# Reading a nanobody's interface with a DUF1330 protein

The starting design was a 119-residue nanobody (VHH), modelled against a helical surface and a neighbouring strand of a DUF1330 domain-containing protein from Micromonosporaceae.

Target: MTDQEPFRIVAVVEMATGHFEAGGRYEDEVLALLGRHGGQVERRLRTGDGGSEVQILAFESRAGYEAVLTDPARLSLRAALGVAAPTTRVLEVSDVP

Starting binder: QVQLVESGGGLVQPGGSLRLSCAASGRISDNDIMNWVRQPPGKGLEWVSGILIRSNKKTYADSVEGRFTIIRDNDKKMVYLQMTSLKTEDTAVYYCARTDTNYQRTDYEGQGTQVTVSS

Predicted structure:
């Protein structure tokens, strides 16, 4: 019924202190998973020190976004990183008319 | 704040079954993923299974798919891992973990429960 609307998020990523490169590689790998779940990166921005990113991601549906969240490859990468894994605030967004 | 307590581990023979329990002492949000992770002897953490609370979507590592089942009981604030067809490589300390998907942050609060699969 409502599965036809684009699902768009802003992800504000904070890399773990002392682990900026590992965090960046993790984000590279996770964003590469988007395509198989109907997602794409509309914009990806990183601070000069590499400590934060802002990502605008769009999915064909919420189900695609949730499929990324539950993707075994993503969950395995996060577990292996432990405390080095980034934290990410997720904001569900829409265009302002 | 969520506290997680694991139980149900033990010594079993190959091919045996066990059911692990994870009791949560706080609220579990629709935005949470509840996970089982394990630490085999001398190795790092290995993700085993997860369930996204909002959709009840269950997901498994390849090494356990078909043998393990993650189950939740929201009324009792319990998550279970039903393990069957156990193998010696399943020997590990098993931890329950919560990932808050609004902040993509994973909490490891418990002491874990030991599973030993041995003849």
């Amino acid at each position: 019924m409502t599965d036809q609307e684009p699902f768009r998020i802003v992800a504000v990523v904070e890399m773990a202190t002392g682990h900026f490169e590992a965090g960046g590689r993790y984000e590279d790998e996770v964003l590469a998973l988007l395509g198989r779940h109907g997602g794409q990166v509309e914009r990806r921005l990183r601070t000069g020190d590499g400590g934060s990113e802002v990502q605008i991601l769009a999915f064909e549906s919420r189900a695609g976004y949730e499929a990324v969240l539950t993707d075994p490859a993503r969950l395995s990468l996060r577990a292996a990183l432990g405390v080095a894994a980034p934290t990410t605030r997720v904001l569900e967004v829409s265009d302002v008319p | 704040q969520v506290q997680l307590v694991e139980s149900g581990g033990g010594l079993v023979q190959p091919g045996g079954s066990l059911r692990l329990s994870c009791a949560a002492s706080g609220r579990i949000s629709d935005n949470d993923i509840m996970n089982w992770v394990r630490q085999p002897p001398g190795k790092g953490l290995e993700w085993v299974s997860g369930i996204l609370i909002r959709s009840n979507k269950k997901t498994y590592a390849d090494s356990v798919e078909g043998r393990f089942t993650i189950i939740r009981d929201n009324d009792k604030k319990m998550v279970y891992l039903q393990m069957t067809s156990l193998k010696t490589e399943d020997t590990a300390v098993y931890y329950c973990a919560r990932t808050d998907t609004n902040y993509q942050r994973t909490d490891y609060e418990g002491q874990g429960t030991q599973v030993t699969v041995s003849s």

Numbering is sequential along each chain, and residues belong to the binder unless marked as the target's. Ile33, Trp47, Leu52, Thr59 and Thr101 rested on the helical patch of target Glu66, Leu69, Thr70, Pro72 and Leu75. Asn102, Tyr103 and Gln104 paired, backbone to backbone, with the strand carrying target Thr88 and Val90.

All structures and binding outcomes here were computed, and none was measured. Each variant was made from the best design so far, the incumbent, and compared with it.

## 1. Leu52Lys

Leu52 lay against target Glu66 and Thr70. Lysine was predicted to make the binder far less potent, so the starting design stayed. Lys52 formed a salt bridge with target Glu66, but Thr59 lost its hydrogen bond to the target Thr70 backbone. The charge pair probably could not repay the lost packing and bond.

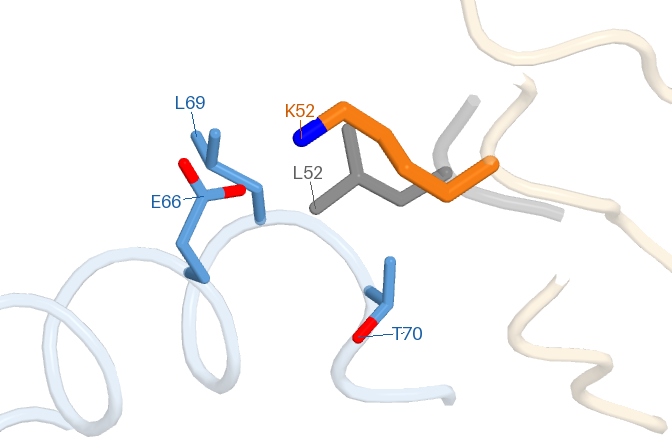
Leu52Lys, with the old side chain gray, the new one orange, and target Glu66, Leu69 and Thr70 blue. Only one of the repeated predictions is pictured each time, with dashes for its possible hydrogen bonds; a bond that most other predictions lack is treated as absent in the text.

## 2. Lys57Arg

Lys57 only grazed target Ala67 and Thr70. Bearing arginine, the binder was predicted to bind more strongly and became the incumbent. Arg57 settled against both residues and hydrogen-bonded to target Thr70, while Ser55 gained a bond to target Glu66. The broad guanidinium group may have covered this surface better than lysine's small tip.

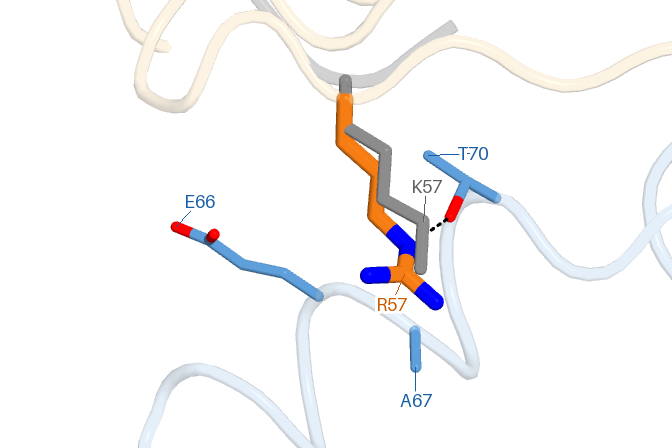
Lys57Arg beside target Glu66, Ala67 and Thr70.

## 3. Asn102Tyr

Asn102 held target Val90 through a backbone hydrogen bond. Predicted effect of tyrosine on binding: essentially none, and the incumbent stayed. Tyr102 kept that bond, leaned on target Val90 and Glu92, and hydrogen-bonded to the latter. These extra contacts brought no evident benefit.

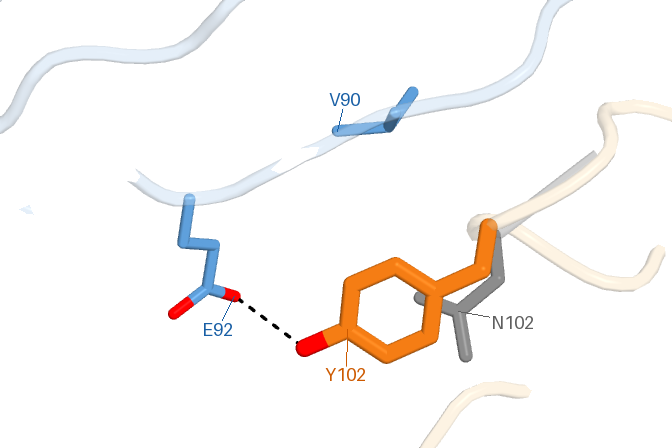
Asn102Tyr beside target Val90 and Glu92.

## 4. Thr59His + Asn102His

Thr59 touched target Thr70 and bonded to its backbone, while Asn102 paired with target Val90. The two histidines were predicted to leave the binder far less potent and were dropped. His102 kept the pairing. His59 still bonded to target Thr70, though no longer to its backbone, while Ser55 lost its bond and Arg57 its packing. A bulky ring at 59 may have unsettled the helical patch, but neither change was tested alone.

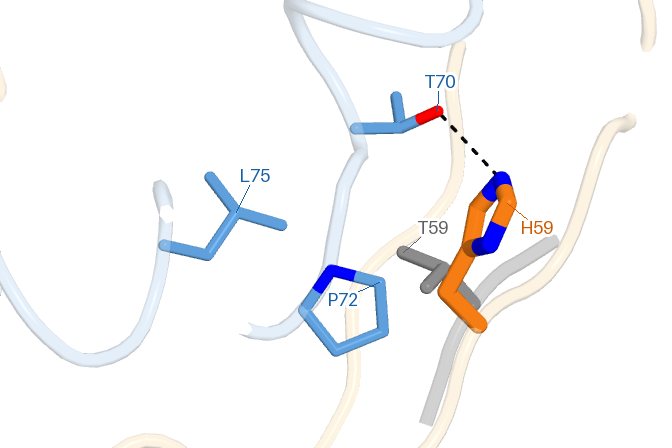
Thr59His beside target Thr70, Pro72 and Leu75.

## 5. Ser55Asn

Ser55 hydrogen-bonded to target Glu66. With asparagine, the binder was expected to bind about as strongly, and serine stayed. Asn55 bonded to the same partner, and Thr59 gained contact with target Pro72. Either small polar side chain apparently served.

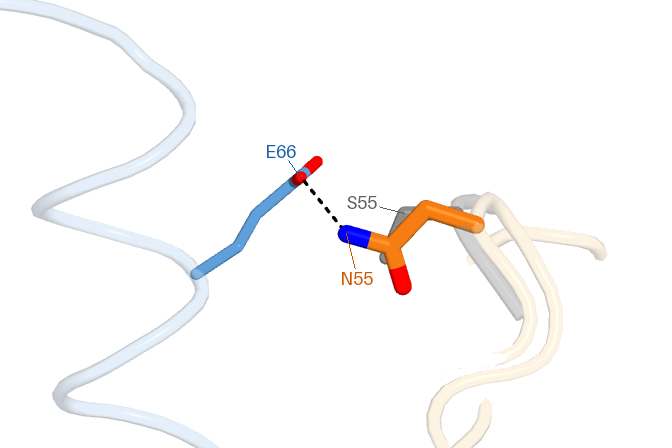
Ser55Asn beside target Glu66.

## 6. Arg57Tyr

Arg57 lay across target Ala67 and Thr70, bonding to the latter. Predicted direction of binding with tyrosine: downward, so arginine stayed. Tyr57 kept only the packing against target Thr70. Ser55 lost its bond, and Arg105 its contact with target Thr87. The rigid ring perhaps followed the helix less well.

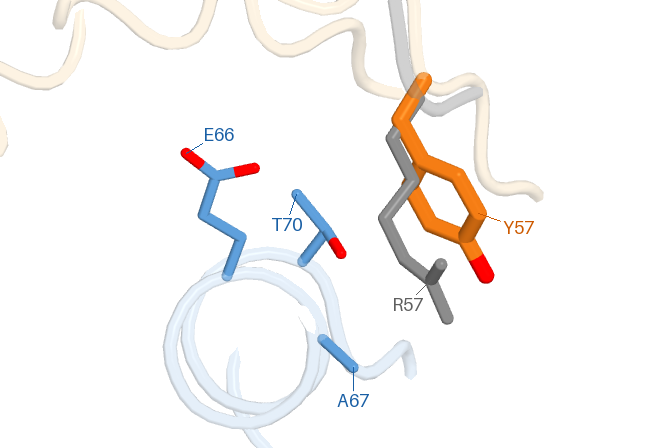
Arg57Tyr beside target Glu66, Ala67 and Thr70.

## 7. Ser55Tyr + Arg57Ile

Ser55 bonded to target Glu66, and Arg57 covered target Ala67 and Thr70. Changing both was predicted to render the binder far less potent, and the incumbent held. Tyr55 kept the bond and added packing on target Glu66, but Ile57 merely rested on target Thr70, and Arg105 left target Thr87. Crowding at 55, reduced coverage at 57, or both could have been responsible.

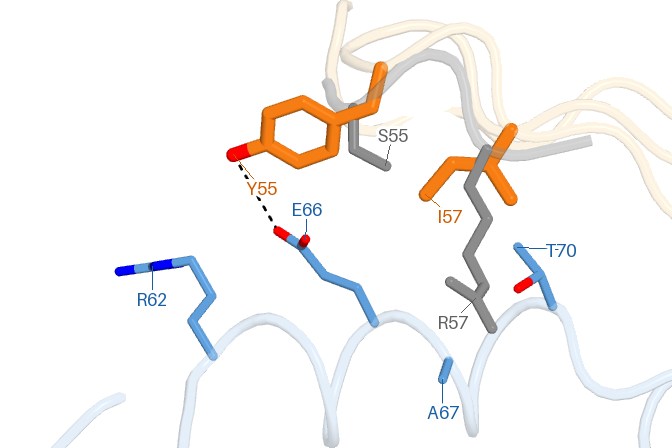
Ser55Tyr + Arg57Ile beside target Arg62, Glu66, Ala67 and Thr70.

## 8. Asn102Ser

Asn102 met target Val90 through its backbone. Carrying serine, the binder had roughly unchanged predicted strength, and asparagine stayed. The backbone bond persisted, suggesting that the main chain did the work here.

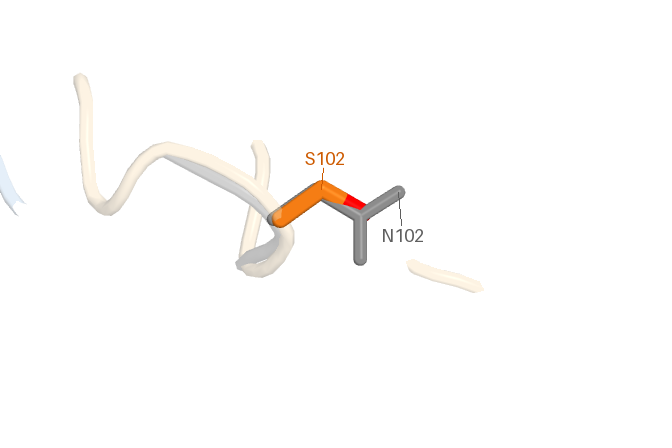
Asn102Ser, with no target residue near enough to be drawn.

## 9. Arg57Met + Tyr103Arg

Arg57 engaged target Ala67 and Thr70, while Tyr103 paired with target Thr88 and leaned on target Arg89. Predicted direction of binding for the pair: downward, so neither was kept. Met57 retained only packing on target Thr70, and Arg103 only the backbone bond. Either loss of side-chain contact could have contributed.

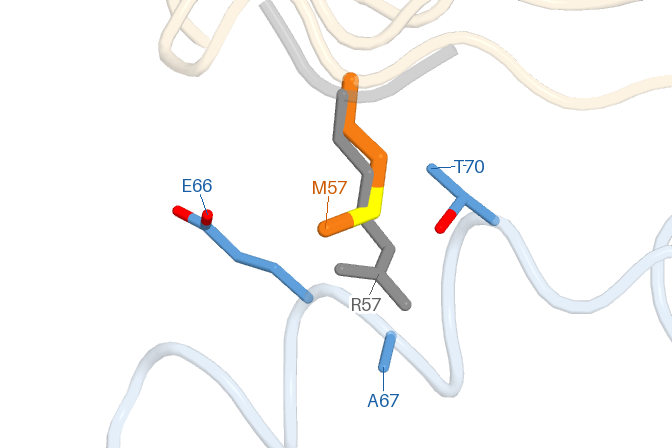
Arg57Met beside target Glu66, Ala67 and Thr70.

## 10. Gln104Asp

Gln104 hydrogen-bonded to target Arg74, made a backbone bond with target Arg78 and touched target Thr88. Aspartate was predicted to leave the binder about equally potent and was not adopted. Asp104 formed salt bridges with both target arginines and paired with the target Thr88 backbone. The cost of stripping water from the charges may have cancelled their attraction.

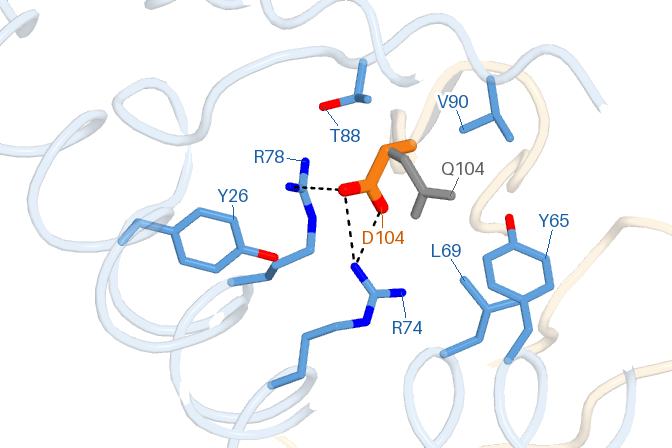
Gln104Asp among target residues including Arg74, Arg78 and Thr88.

## 11. Ile33Leu

Ile33 rested on target Leu69. Bearing leucine, the binder was predicted to bind more strongly and became the incumbent. Leu33 only brushed target Leu69, Thr70, Arg74 and Leu75, but Leu52 now reached target Leu69. Moving the side chain's branch point may have let this neighbour settle, although the contacts did not clearly explain the gain.

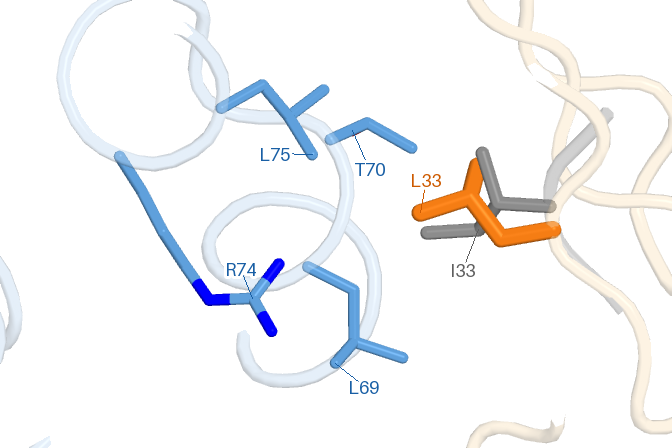
Ile33Leu beside target Leu69, Thr70, Arg74 and Leu75.

## 12. Arg57His + Arg105Met

In this incumbent, Arg57 lay on target Ala67 and Thr70 without its earlier hydrogen bond, and Arg105 touched target Thr87. Computed direction of binding with both changed: downward, and the incumbent stayed. Met105 kept its contact, but His57 lost target Ala67. Leu52 left target Leu69 and Ser55 lost its bond, although Arg54 regained a salt bridge with target Glu66. The losses pointed tentatively to position 57.

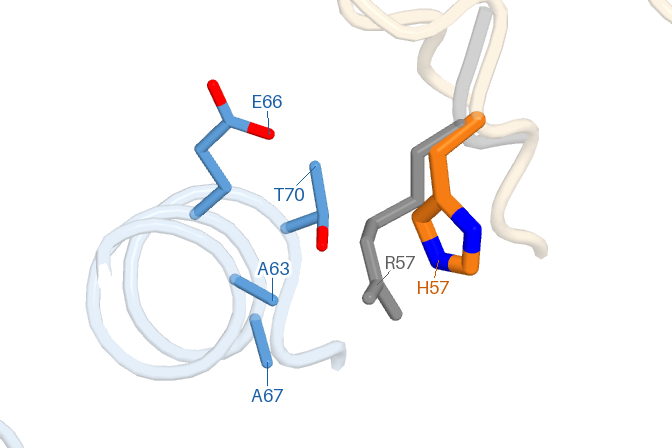
Arg57His beside target Ala63, Glu66, Ala67 and Thr70.

## 13. Asn35Leu + Lys58Ile

Asn35 scarcely reached target Leu75, and Lys58 had no consistent target contact. Together the changes were predicted to make the binder more potent, and both entered the incumbent. Leu35 nestled against target Leu75, while Ile58 found no steady partner. Backbone bonds from Tyr103 to target Thr88 and from Gln104 to target Arg78 disappeared. The new hydrophobic contact was a plausible source of the gain, though the pair shared the credit.

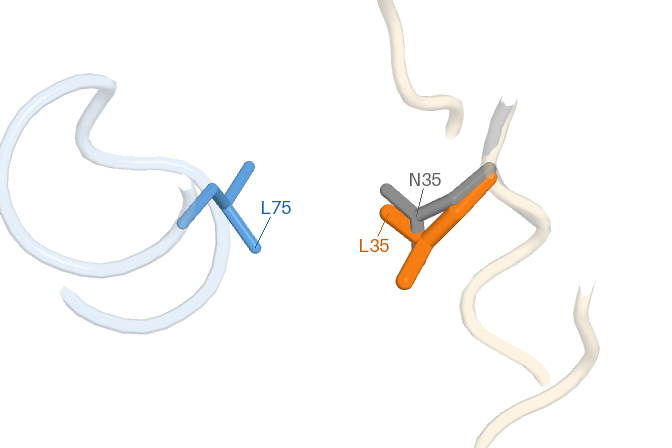
Asn35Leu beside target Leu75.

## 14. Asn102Arg + Tyr103Arg

Asn102 paired with target Val90, and Tyr103 lay against target Arg89. With both arginines, the binder was modelled to bind about as strongly, and the incumbent remained. Arg102 kept the backbone bond, while Arg103 traded packing for a like charge near target Arg89. Water may have screened the repulsion.

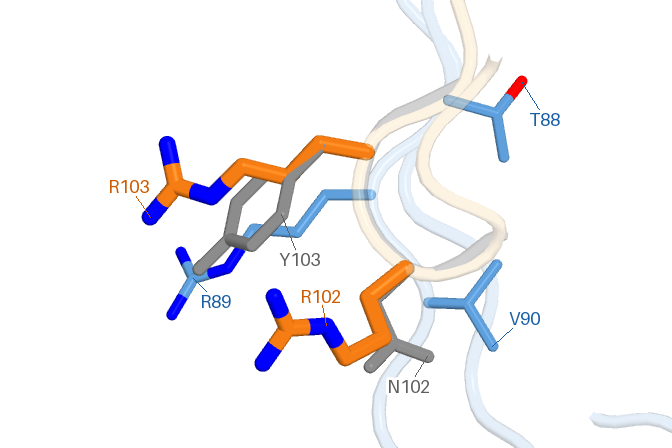
Asn102Arg + Tyr103Arg beside target Thr88, Arg89 and Val90.

## 15. Thr59Leu + Gln104Tyr

Thr59 bonded to the target Thr70 backbone, and Gln104 to target Arg74 and Thr88. Predicted direction of binding: steeply downward, so both changes were dropped. Leu59 touched target Thr70 and Pro72 but had no hydroxyl to bond with. Tyr104 kept the backbone pairing and pressed on target Leu69, Arg74 and Val90, losing the bond to that arginine, while Leu35 left target Leu75. Lost polar bonds or added bulk at either site probably outweighed the new packing.

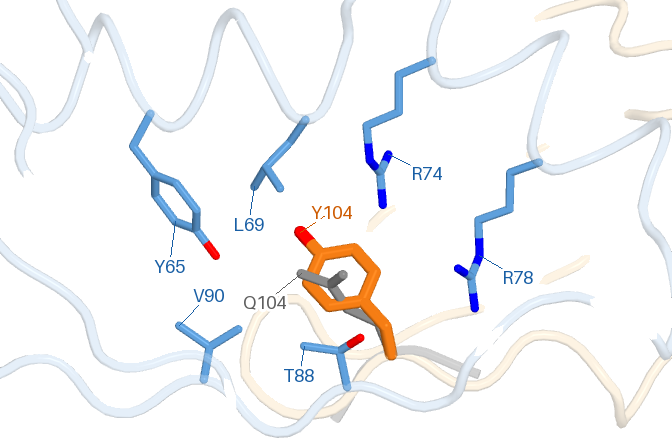
Gln104Tyr among target Tyr65, Leu69, Arg74, Arg78, Thr88 and Val90.

## 16. Leu35Asn + Asn102Leu

Leu35 sat against target Leu75, and Asn102 paired with target Val90. The changes were expected to render the binder less potent and were not kept. Asn35 hardly reached target Leu75, Leu102 kept the pairing, and the backbone bonds lost in variant 13 returned. Since position 102 had tolerated other residues, losing Leu35 was the likelier cause.

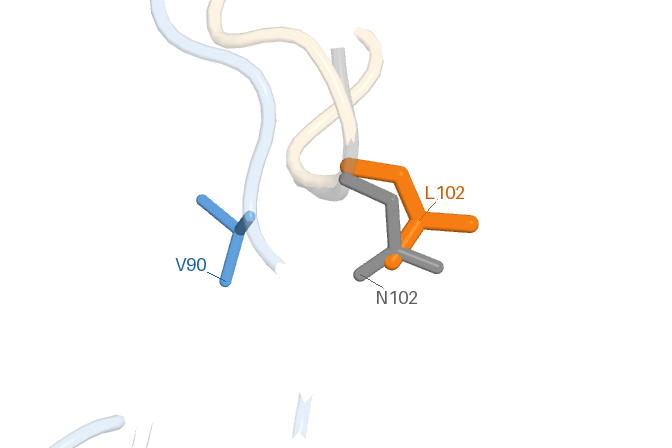
Asn102Leu beside target Val90.

## 17. Leu33Asp + Ser55Gly

Leu33 skimmed target Leu69, Thr70, Arg74 and Leu75, and Ser55 bonded to target Glu66. Bearing both changes, the binder was predicted to bind far less strongly, and the incumbent stood. The complex could not be modelled reliably, leaving no contacts to interpret. Burying a charge among leucines may have been costly, and glycine also lacked serine's hydroxyl.

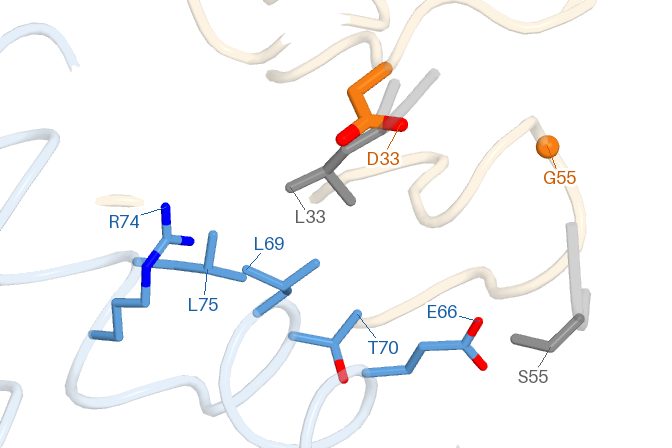
Leu33Asp + Ser55Gly with target Glu66, Leu69, Thr70, Arg74 and Leu75.

## 18. Arg57Leu

Arg57 rested on target Ala67 and Thr70. Predicted shift in binding with leucine: essentially none, so arginine stayed. Leu57 lay against target Glu66 and Thr70, suggesting that fit along the helix mattered more than positive charge, at least in this incumbent.

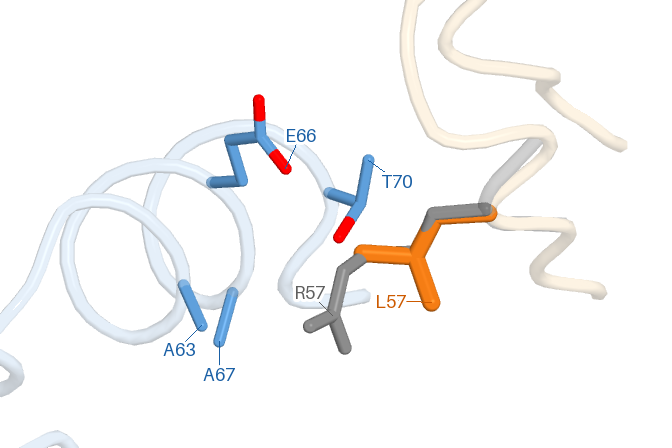
Arg57Leu beside target Ala63, Glu66, Ala67 and Thr70.

## The best design and what the target wants

The best design was variant 13, carrying Ile33Leu + Asn35Leu + Lys57Arg + Lys58Ile. It was predicted to bind far better than the start, and its interface was modelled with confidence.

Final binder: QVQLVESGGGLVQPGGSLRLSCAASGRISDNDLMLWVRQPPGKGLEWVSGILIRSNRITYADSVEGRFTIIRDNDKKMVYLQMTSLKTEDTAVYYCARTDTNYQRTDYEGQGTQVTVSS

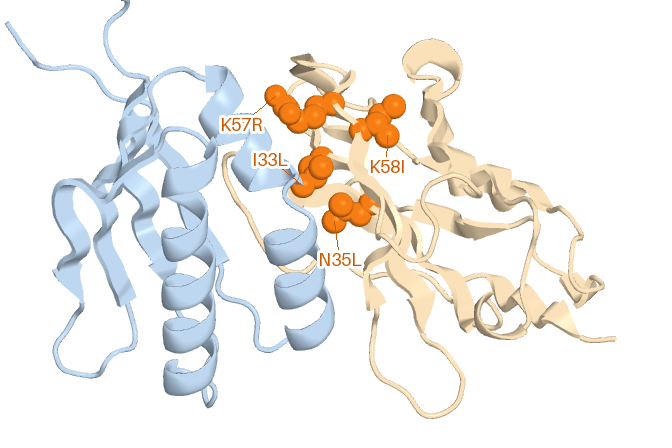
The final complex, with the target pale blue, the binder pale orange and side chains that differ from the start as orange spheres.

On the helical patch, the predictions favored hydrophobic cover: Leu35 and Trp47 on target Leu75, Leu52 and Thr101 on target Leu69, and leucine over isoleucine at 33. Beside these, they favored keeping small hydrogen-bond donors, with Thr59 for the target Thr70 backbone and serine or asparagine at 55 for target Glu66. At 57, arginine outperformed lysine and tyrosine, and leucine roughly matched it.

Along the strand, positions 102 and 104 carried the backbone pairing with target Val90 and Thr88, while Tyr103, Arg105 and Thr106 touched target Arg89, Thr87 and Gly82, respectively. Side chains were freer here: 102 accepted several kinds, and 104 took glutamine or aspartate.

The predictions argued against lysine at 52 and, less certainly because the changes came in pairs, against aspartate at 33 or larger residues at 59. Added salt bridges did not improve predicted binding, which seemed to depend more on a close fit against the target's helices.